A binder for this site on N-(5'-phosphoribosyl)anthranilate isomerase, from Gammaproteobacteria, faces a mixed chemical problem. Loops offer backbone polar groups alongside nonpolar side chains, while the neighbouring helices carry both positive and negative charges. Every structure here is predicted, and every binding outcome is computed from those structures rather than measured.

Target sequence: MSRTRVKICGVTRVEDALLACELGADAIGMVMTASSPRCVPVERARAIREALPAFVDAVVLTHDLPADRVRAIIDGVRPDLVQFHGLEDAAFCGSFGVHYTKALGMDGDVDVRAVAAAHPQASGFVLDGHPPGQQGGRGKTFDWSRIPRDLGRPVILAGGLNPDNVGEAIRTVRPWAVDLASGVESSPGIKDAVKMRAFFAAVRAAQDEAQR

Starting binder, 64 residues: MSEKEKELREVFRNQIKMLIEDGLIKNPKGMTKEEIKAVLAESAPYETDEDLDIFYEVLKEVAQ

Modelled complex:
């Protein structure tokens, strides 16, 4: 089984990006949509991107922004990837000359195979959902059995991941990557060093078990 | 004030603090809307003129 990659999303500070990279992050995500408490100005996203070491991808997240705004973000940040999190179609996503991932909300009746077929140029699919059940025993959980086997394309598992549940996610889903924001934060957009260290330790432990 | 507007104001407050910290907004007390538009032309954190009005209000609140 190949290594599970890690994306740390919603990064707003250079020091948080650098700590994530030191711990083994493969990608750093920066939110460009004004509706998010993690949104950063283009200049801050560029400063974070410029601080990243080699072999760590800078990813900007957009949500149904106009094409001219997406172009301005791409030109200003120069990201490695764009993550389209809205209802953008493949023609739109593919029009910018930058590799992209398509995000899908799993809290609903979504046909993952159909979306993947509609996005032949996407480099991967972020499946975003609620964490598996835990809150007093009655909250909705994202049923990971809904994740198609043999999609033939990278699956990036998101939604409610944290140090306590990522091991199970890796063991049961075997995703190309895991992606999280709030599960390693002290407050929105501020990463917690203790939680980040615990998260990467849990990923390593799950990978070691899978190799045995 | 609507929940949507409250959320937008909090986002703008955070962005304004970052822009001040990074040296892109140097005179928050004295800036006009036109100066904001000029300084942030390619990287504006607001999408509409109505959002710019809110951004300006929050800038002045932060500058107090």
């Amino acid at each position: 089984m190949s290594r599970t990659r890690v994306k740390i999303c919603g990064v707003t500070r250079v020091e948080d990006a650098l700590l994530a990279c030191e711990l083994g992050a493969d990608a750093i995500g920066m939110v460009m949509t004004a509706s998010s408490p993690r949104c950063v100005p283009v200049e801050r996203a560029r400063a974070i991107r410029e601080a990243l070491p080699a072999f760590v991808d800078a990813v900007v997240l957009t949500h149904d922004l106009p094409a001219d705004r997406v172009r301005a973000i791409i030109d200003g940040v120069r990201p490695d990837l764009v993550q389209f999190h809205g209802l953008e179609d493949a023609a739109f996503c593919g029009s910018f000359g930058v590799h992209y991932t398509k995000a899908l909300g799993m809290d609903g009746d979504v046909d993952v195979r159909a979306v993947a077929a509609a996005h032949p140029q996407a480099s991967g699919f972020v499946l975003d959902g609620h964490p598996p059940g835990q809150q007093g025993g009655r909250g909705k959980t994202f049923d990971w059995s809904r994740i198609p086997r043999d999609l033939g394309r990278p699956v990036i598992l998101a939604g409610g991941l944290n140090p306590d549940n990522v091991g199970e996610a890796i063991r049961t889903v075997r995703p190309w990557a895991v992606d999280l924001a709030s599960g390693v934060e002290s407050s929105p957009g501020i990463k917690d060093a203790v939680k980040m260290r615990a998260f990467f330790a849990a990923v390593r432990a799950a990978q070691d078990e899978a190799q045995r | 004030m609507s929940e949507k507007e409250k959320e937008l104001r909090e986002v703008f407050r955070n962005q304004i603090k970052m822009l001040i910290e990074d040296g892109l907004i140097k005179n928050p007390k004295g800036m006009t809307k036109e100066e904001i538009k000029a300084v942030l032309a390619e990287s504006a954190p607001y999408e509409t003129d109505e959002d710019l009005d809110i951004f300006y209000e929050v800038l002045k609140e932060v500058a107090q």

Each variant makes changes to the binder and is compared with the parent sequence, meaning the best design so far.

Problem: How would you characterise the predicted impact of p.Val11Ser on the bound state?

Solution: It is greatly stabilised in the model, and this variant becomes the parent sequence. Val11, in the binder's first helix, rests against target Ala34. Serine instead hydrogen-bonds to the backbone of target Ala34 and Ser36 and lies against Ser35. Binder Leu8 also reaches this loop, and binder Asn14 bonds to the backbone of target Pro37. A small hydroxyl side chain probably suits the loop's exposed backbone better than a nonpolar branch does.

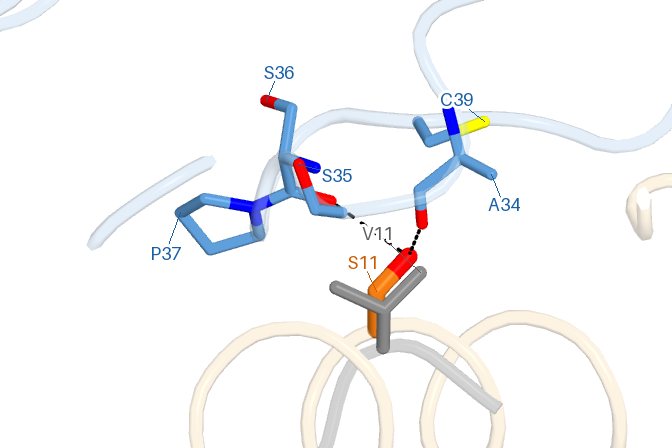
The p.Val11Ser change beside target Ala34, Ser35, Ser36 and Pro37, with the old side chain gray, the new one orange and target residues blue. Only one of the repeated predictions is pictured each time, with dashes for its possible hydrogen bonds; the text counts only contacts that most of the models share.

Problem: Following p.Asn14Asp, how is the binder predicted to compare with the parent sequence?

Solution: It is predicted to bind worse. Asn14, in the first helix, hydrogen-bonds to the backbone of target Pro37, whereas aspartate only grazes that residue. Proline's backbone offers a carbonyl but no NH, so the likely explanation is that asparagine's amide can donate a hydrogen bond and a charged carboxylate cannot.

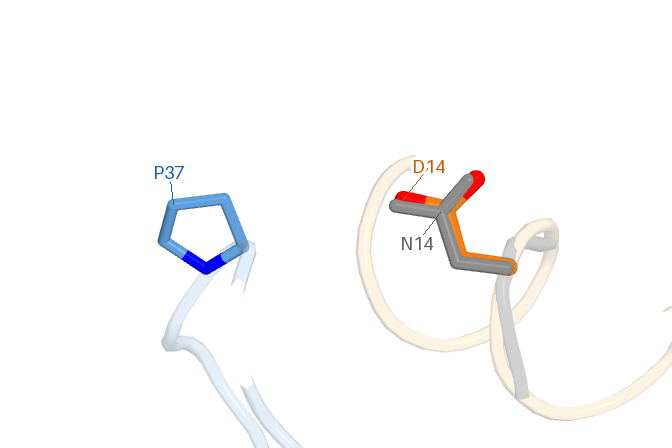
The p.Asn14Asp change beside target Pro37.

Problem: Is p.Leu8Ile/p.Met18Ile predicted to be affinity-enhancing, affinity-reducing or affinity-neutral?

Solution: Affinity-enhancing, by prediction, and both first-helix changes are carried forward. Ile8 keeps target Ser35 but gives up Ala34. Ile18 keeps target Pro41 and Arg44 but gives up Thr12 and Val40. Elsewhere, binder Ser43 gains a backbone hydrogen bond with target Val42, and binder Pro45 engages target Val42 and Arg69. The compact, branched side chains may let the binder seat better, though neither change can be credited separately.

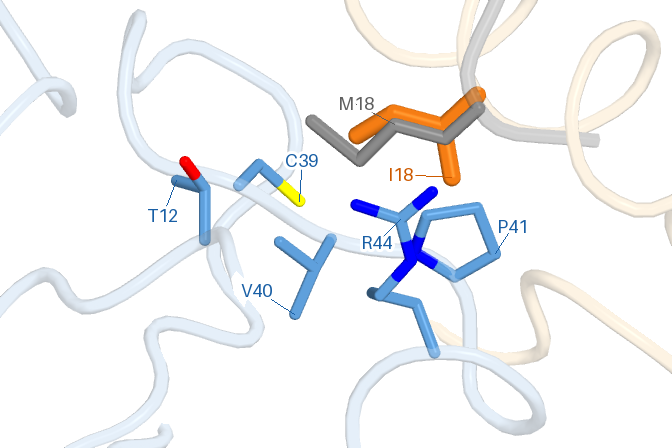
The p.Met18Ile change with target Thr12, Val40, Pro41 and Arg44.

Problem: What is the computed verdict on p.Ser11Pro/p.Glu21Ala?

Solution: Strongly detrimental, with no reliable bound arrangement predicted. In the parent's first helix, Ser11 bonds to the backbone of target Ala34 and Ser36, and Glu21 forms a salt bridge with target Arg44. Proline removes the hydroxyl and may distort the helix, while alanine removes the charge. Either could be responsible.

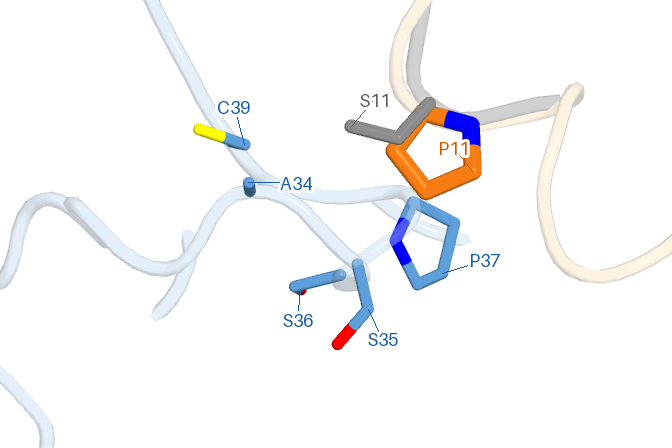
The p.Ser11Pro change, laid onto the earlier design's pose, beside target Ala34, Ser35 and Ser36.

Problem: Does p.Gln15Tyr leave the predicted affinity intact?

Solution: No, predicted affinity drops sharply. Gln15, in the first helix, only brushes target Ala34, Cys39 and Pro41. Tyrosine presses against Cys39, Val40 and Pro41, but binder Ser43 loses its hydrogen bonds to target Val42 and Glu43, and binder Pro45 leaves Val42. The ring seems to gain local contact by prising another part of the interface away.

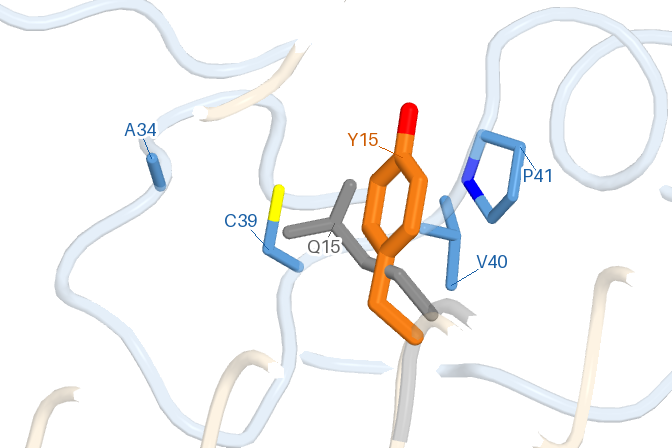
The p.Gln15Tyr change with target Ala34, Cys39, Val40 and Pro41.

Problem: Is p.Leu24Val expected to make the binder stickier?

Solution: No, it is predicted to be less sticky. Both side chains at this loop position lie against target Glu43, but with valine the binder shifts. Despite new contacts from binder Glu7 and Gln15, the bond from binder Asn14 to target Pro37 is lost, as is the contact of binder Pro45 with target Val42. Leucine's longer reach may maintain the spacing those interactions need.

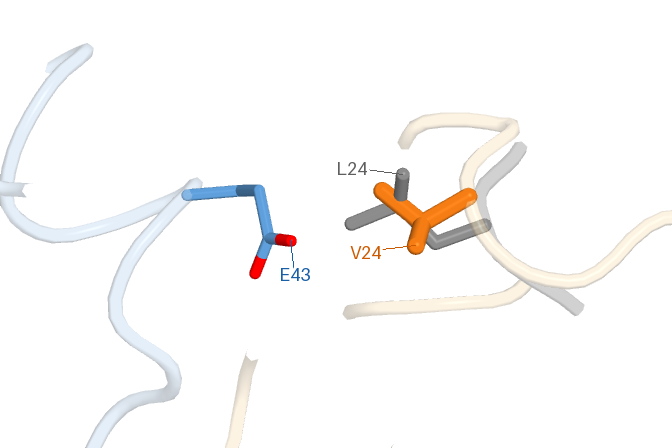
The p.Leu24Val change beside target Glu43.

Problem: How does p.Ile18Ala/p.Leu24Arg affect the modelled bound state?

Solution: It is severely destabilised, and the model cannot place the binder with confidence. In the parent, helical Ile18 covers target Pro41 and Arg44, and loop residue Leu24 meets target Glu43. Alanine strips away nonpolar surface, and arginine brings a long, charged chain, which might pair with Glu43 but also comes near target Arg44. The effects cannot be separated.

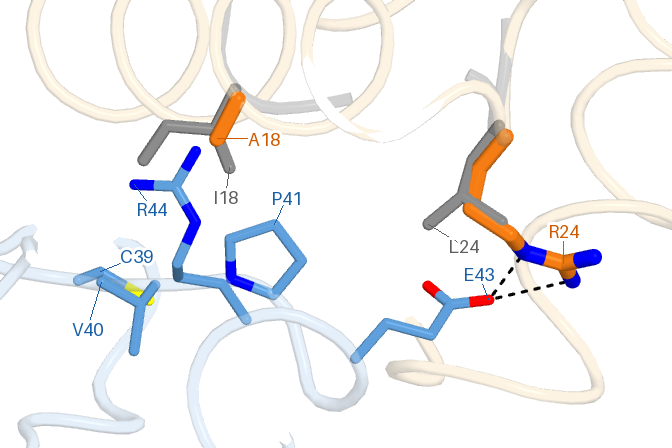
The p.Ile18Ala/p.Leu24Arg changes with target Pro41, Glu43 and Arg44.

Problem: After p.Leu19Glu, how does predicted binding compare with that of the parent sequence?

Solution: It is far worse, and no dependable complex emerges. Leu19, in the first helix, sits against target Pro41. Glutamate would put a charge against that nonpolar ring, probably paying to shed water without finding a partner.

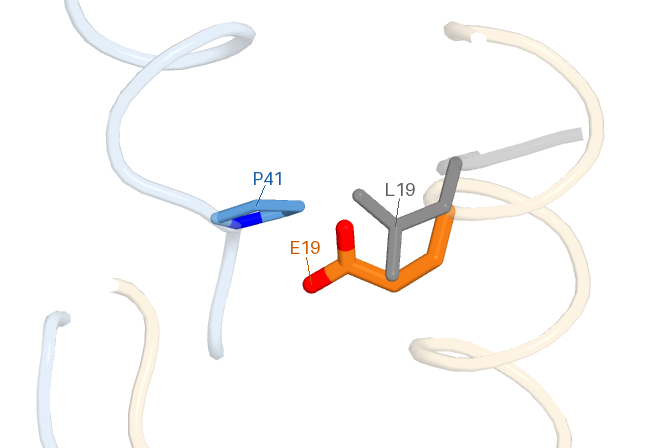
The p.Leu19Glu change beside target Pro41.

Problem: Categorise the predicted effect of p.Tyr46Thr on affinity.

Solution: Affinity-reducing in the model. From a binder loop, Tyr46 nestles against target Met32, Ala34, Cys39 and Leu65 and hydrogen-bonds to the backbone of Val40. Threonine makes no lasting contact, and neighbouring binder Pro45 loses target Val42, Arg69 and Ala72. Threonine also has a hydroxyl, but apparently lacks the reach and broad ring that this nonpolar patch calls for.

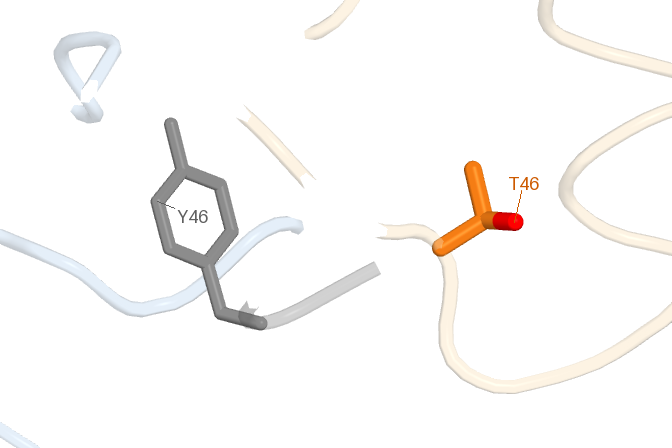
The p.Tyr46Thr change, with the old binder laid onto the new pose and no target residue close enough to draw.

Problem: What verdict does the prediction give on p.Ser11Tyr?

Solution: Highly detrimental, leaving no trustworthy pose. Serine fits closely against target Ser35 while bonding to the backbone on either side. Tyrosine carries its hydroxyl at the end of a large ring, which probably cannot fit so near the loop.

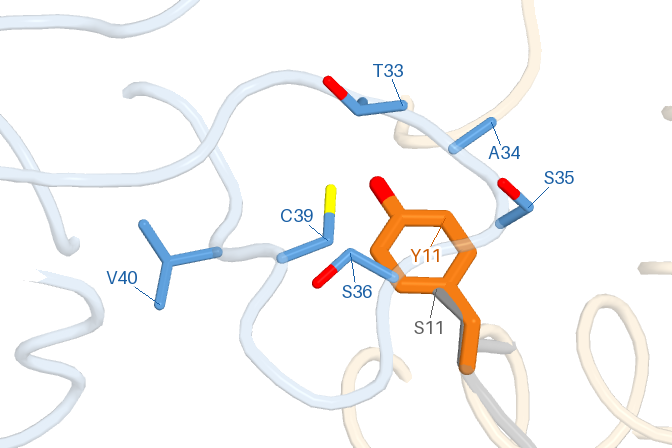
The p.Ser11Tyr change, laid onto the earlier design's pose, beside target Ala34, Ser35 and Ser36.

Problem: Is predicted affinity preserved after p.Ser11Gly?

Solution: No, it falls steeply in the model. Glycine lacks serine's bonds to target Ala34 and Ser36 and merely skims Pro37 and Pro188. The binder moves, and its Glu7 forms a salt bridge with target Arg38, while its Ile8, Asn14 and Leu24 lose their contacts. Small size alone is evidently insufficient, and the hydroxyl probably fixes the helix's position.

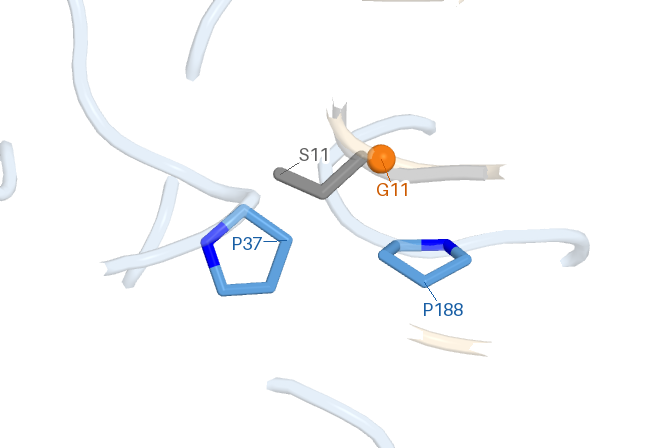
The p.Ser11Gly change, with the old binder laid onto the new pose, near target Pro37 and Pro188.

Problem: Does p.Glu47Gln make the modelled binder stickier?

Solution: Yes, it is predicted to be stickier, and this variant becomes the parent sequence. Before and after, this loop residue hydrogen-bonds through its backbone to target Arg69, so the contacts do not explain the gain. Removing a negative charge from an acidic stretch of the binder may help.

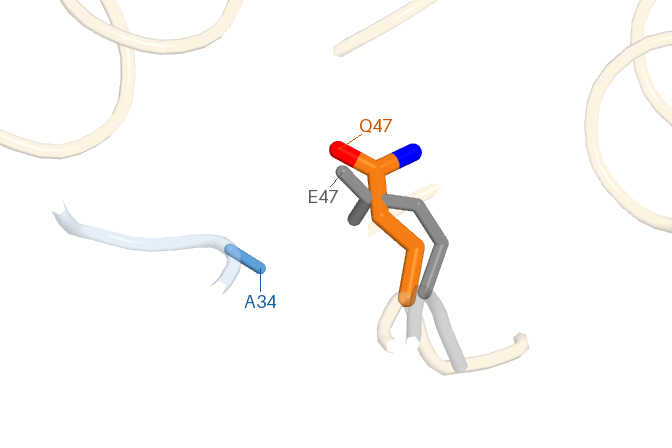
The p.Glu47Gln change with target Ala34.

Problem: What does p.Gln15Tyr/p.Glu42Leu do to the predicted bound state?

Solution: It greatly destabilises it. Gln15 contacts target Cys39, and tyrosine adds Val40 and Pro41. In the binder's second helix, Glu42 grazes target Val42 and Glu43, whereas leucine meets target Asp68. The pose shifts, and binder Ser43 again loses its hydrogen bonds. This resembles the result with tyrosine alone, although leucine may contribute.

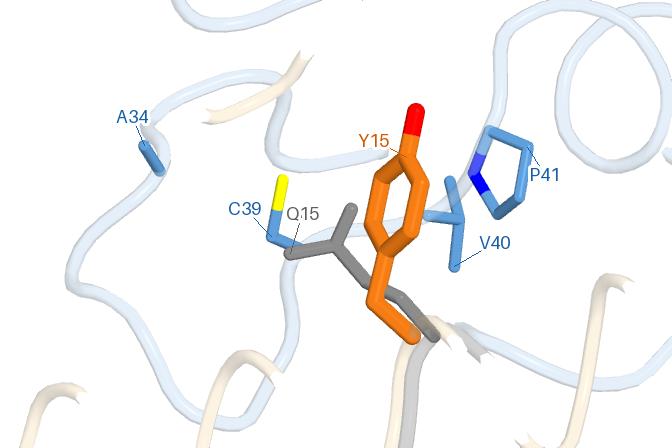
The p.Gln15Tyr change beside target Ala34, Cys39, Val40 and Pro41.

Problem: With p.Ser11Lys/p.Ser43Ala, how is the binder expected to compare with the parent sequence?

Solution: It is expected to bind far worse, and its placement becomes uncertain. Lysine replaces the short serine that bonds to target Ala34 and Ser36. At the end of the binder's second helix, alanine could keep Ser43's backbone bond to target Val42, but has no hydroxyl to offer target Glu43. Crowding at position 11 would fit the tyrosine result there, though neither change is isolated.

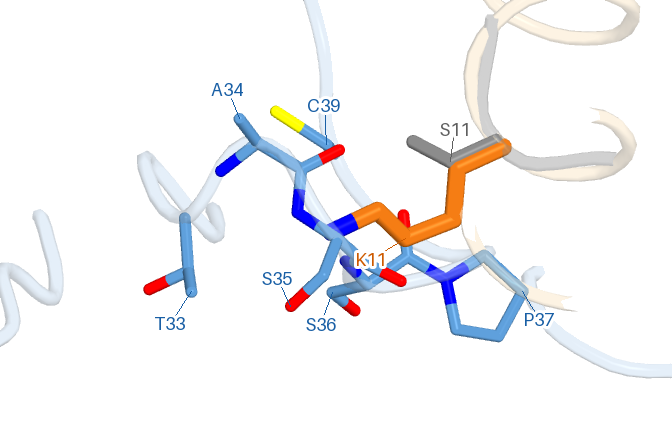
The p.Ser11Lys change, laid onto the earlier design's pose, beside target Ala34, Ser35 and Ser36.

Problem: Does p.Glu7Gln count as enhancing, reducing or neutral for predicted affinity?

Solution: About neutral, so the parent sequence stays. Glu7, early in the first helix, scarcely reaches target Ser35, while glutamine hydrogen-bonds to its backbone. A bond at the interface's edge may do little more than replace one with water.

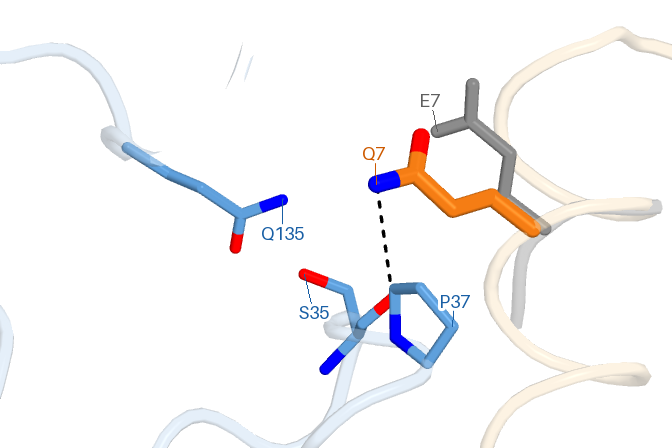
The p.Glu7Gln change with target Ser35, Pro37 and Gln135.

Problem: What is the modelled verdict on p.Glu7Gln/p.Glu42Leu?

Solution: Strongly detrimental. Gln7 here only brushes target Ser35, as glutamate does, and binder Leu42 loses glutamate's faint contact with target Val42 and Glu43. Binder Ser11, Pro45 and Tyr46 each lose some packing. Since p.Glu7Gln alone is neutral, suspicion falls on leucine, which may be a poor fit for a position with no steady nonpolar partner.

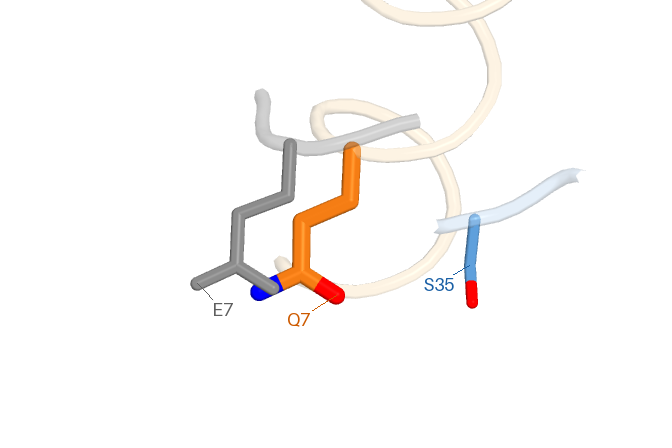
The p.Glu7Gln change beside target Ser35.

Problem: Does predicted affinity remain intact with p.Lys33Glu/p.Thr48Ser?

Solution: No, it is computed to drop sharply. Neither binder position, 33 in the second helix or 48 in a loop, touches the target consistently before or after. Binder Pro45 loses target Ile73 and binder Tyr46 loses target Ala34, while binder Gln15 gains contact. Direct contacts offer no explanation, so an effect on the binder's own shape or charge is only a guess.

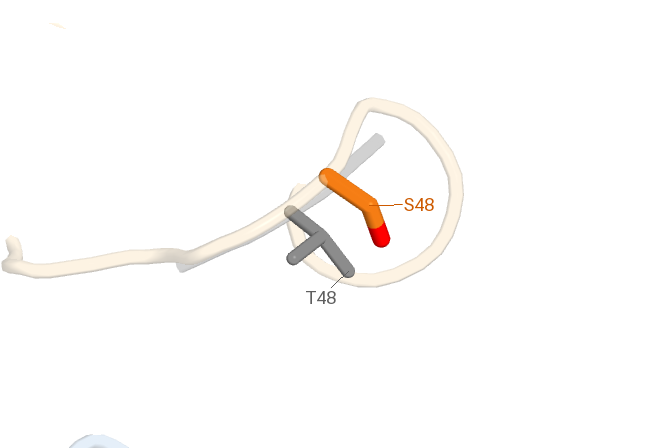
The p.Thr48Ser change, with no target residue close enough to draw.

The best design overall carries p.Leu8Ile/p.Val11Ser/p.Met18Ile/p.Glu47Gln. It is predicted to bind far better than the starting binder, with a confidently modelled interface.

Final sequence: MSEKEKEIRESFRNQIKILIEDGLIKNPKGMTKEEIKAVLAESAPYQTDEDLDIFYEVLKEVAQ

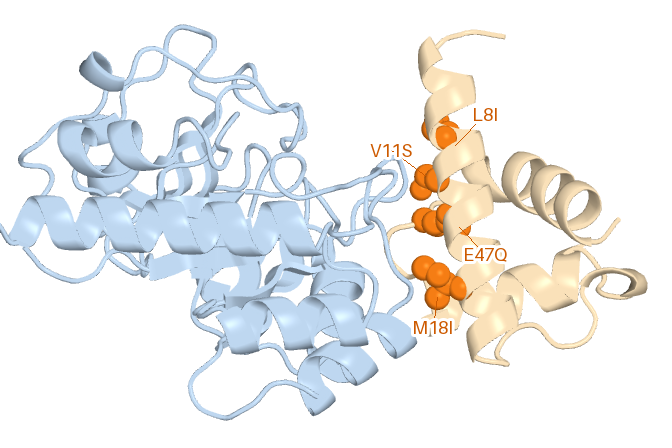
The whole final complex, with the target pale blue, the binder pale orange and the side chains that differ from the start shown as orange spheres.

The predictions favor a first helix that meets the target's loop backbone with small polar side chains: serine at binder position 11 for Ala34 and Ser36, and asparagine at 14 for Pro37. They favor nonpolar Ile18 and Leu19 over target Pro41, and the full length of Leu24 against target Glu43. Binder Glu21 and Asp22 pair with target Arg44, although neither is tested alone.

Further along, the favored arrangement has binder Ser43 bonding to target Val42 and Glu43, and binder Pro45 covering target Val42, Ala72 and Ile73. Tyrosine at binder position 46 fills the patch around target Met32 and Leu65, and neutral glutamine is preferred to glutamate at 47.

In the binder, the predictions argue against bulk or loss of the hydroxyl at 11, a large ring at 15, negative charge at 14 or 19, shorter side chains at 24 or 46, and probably leucine at 42. They favor keeping both regions of the interface seated together over adding contacts at any one position.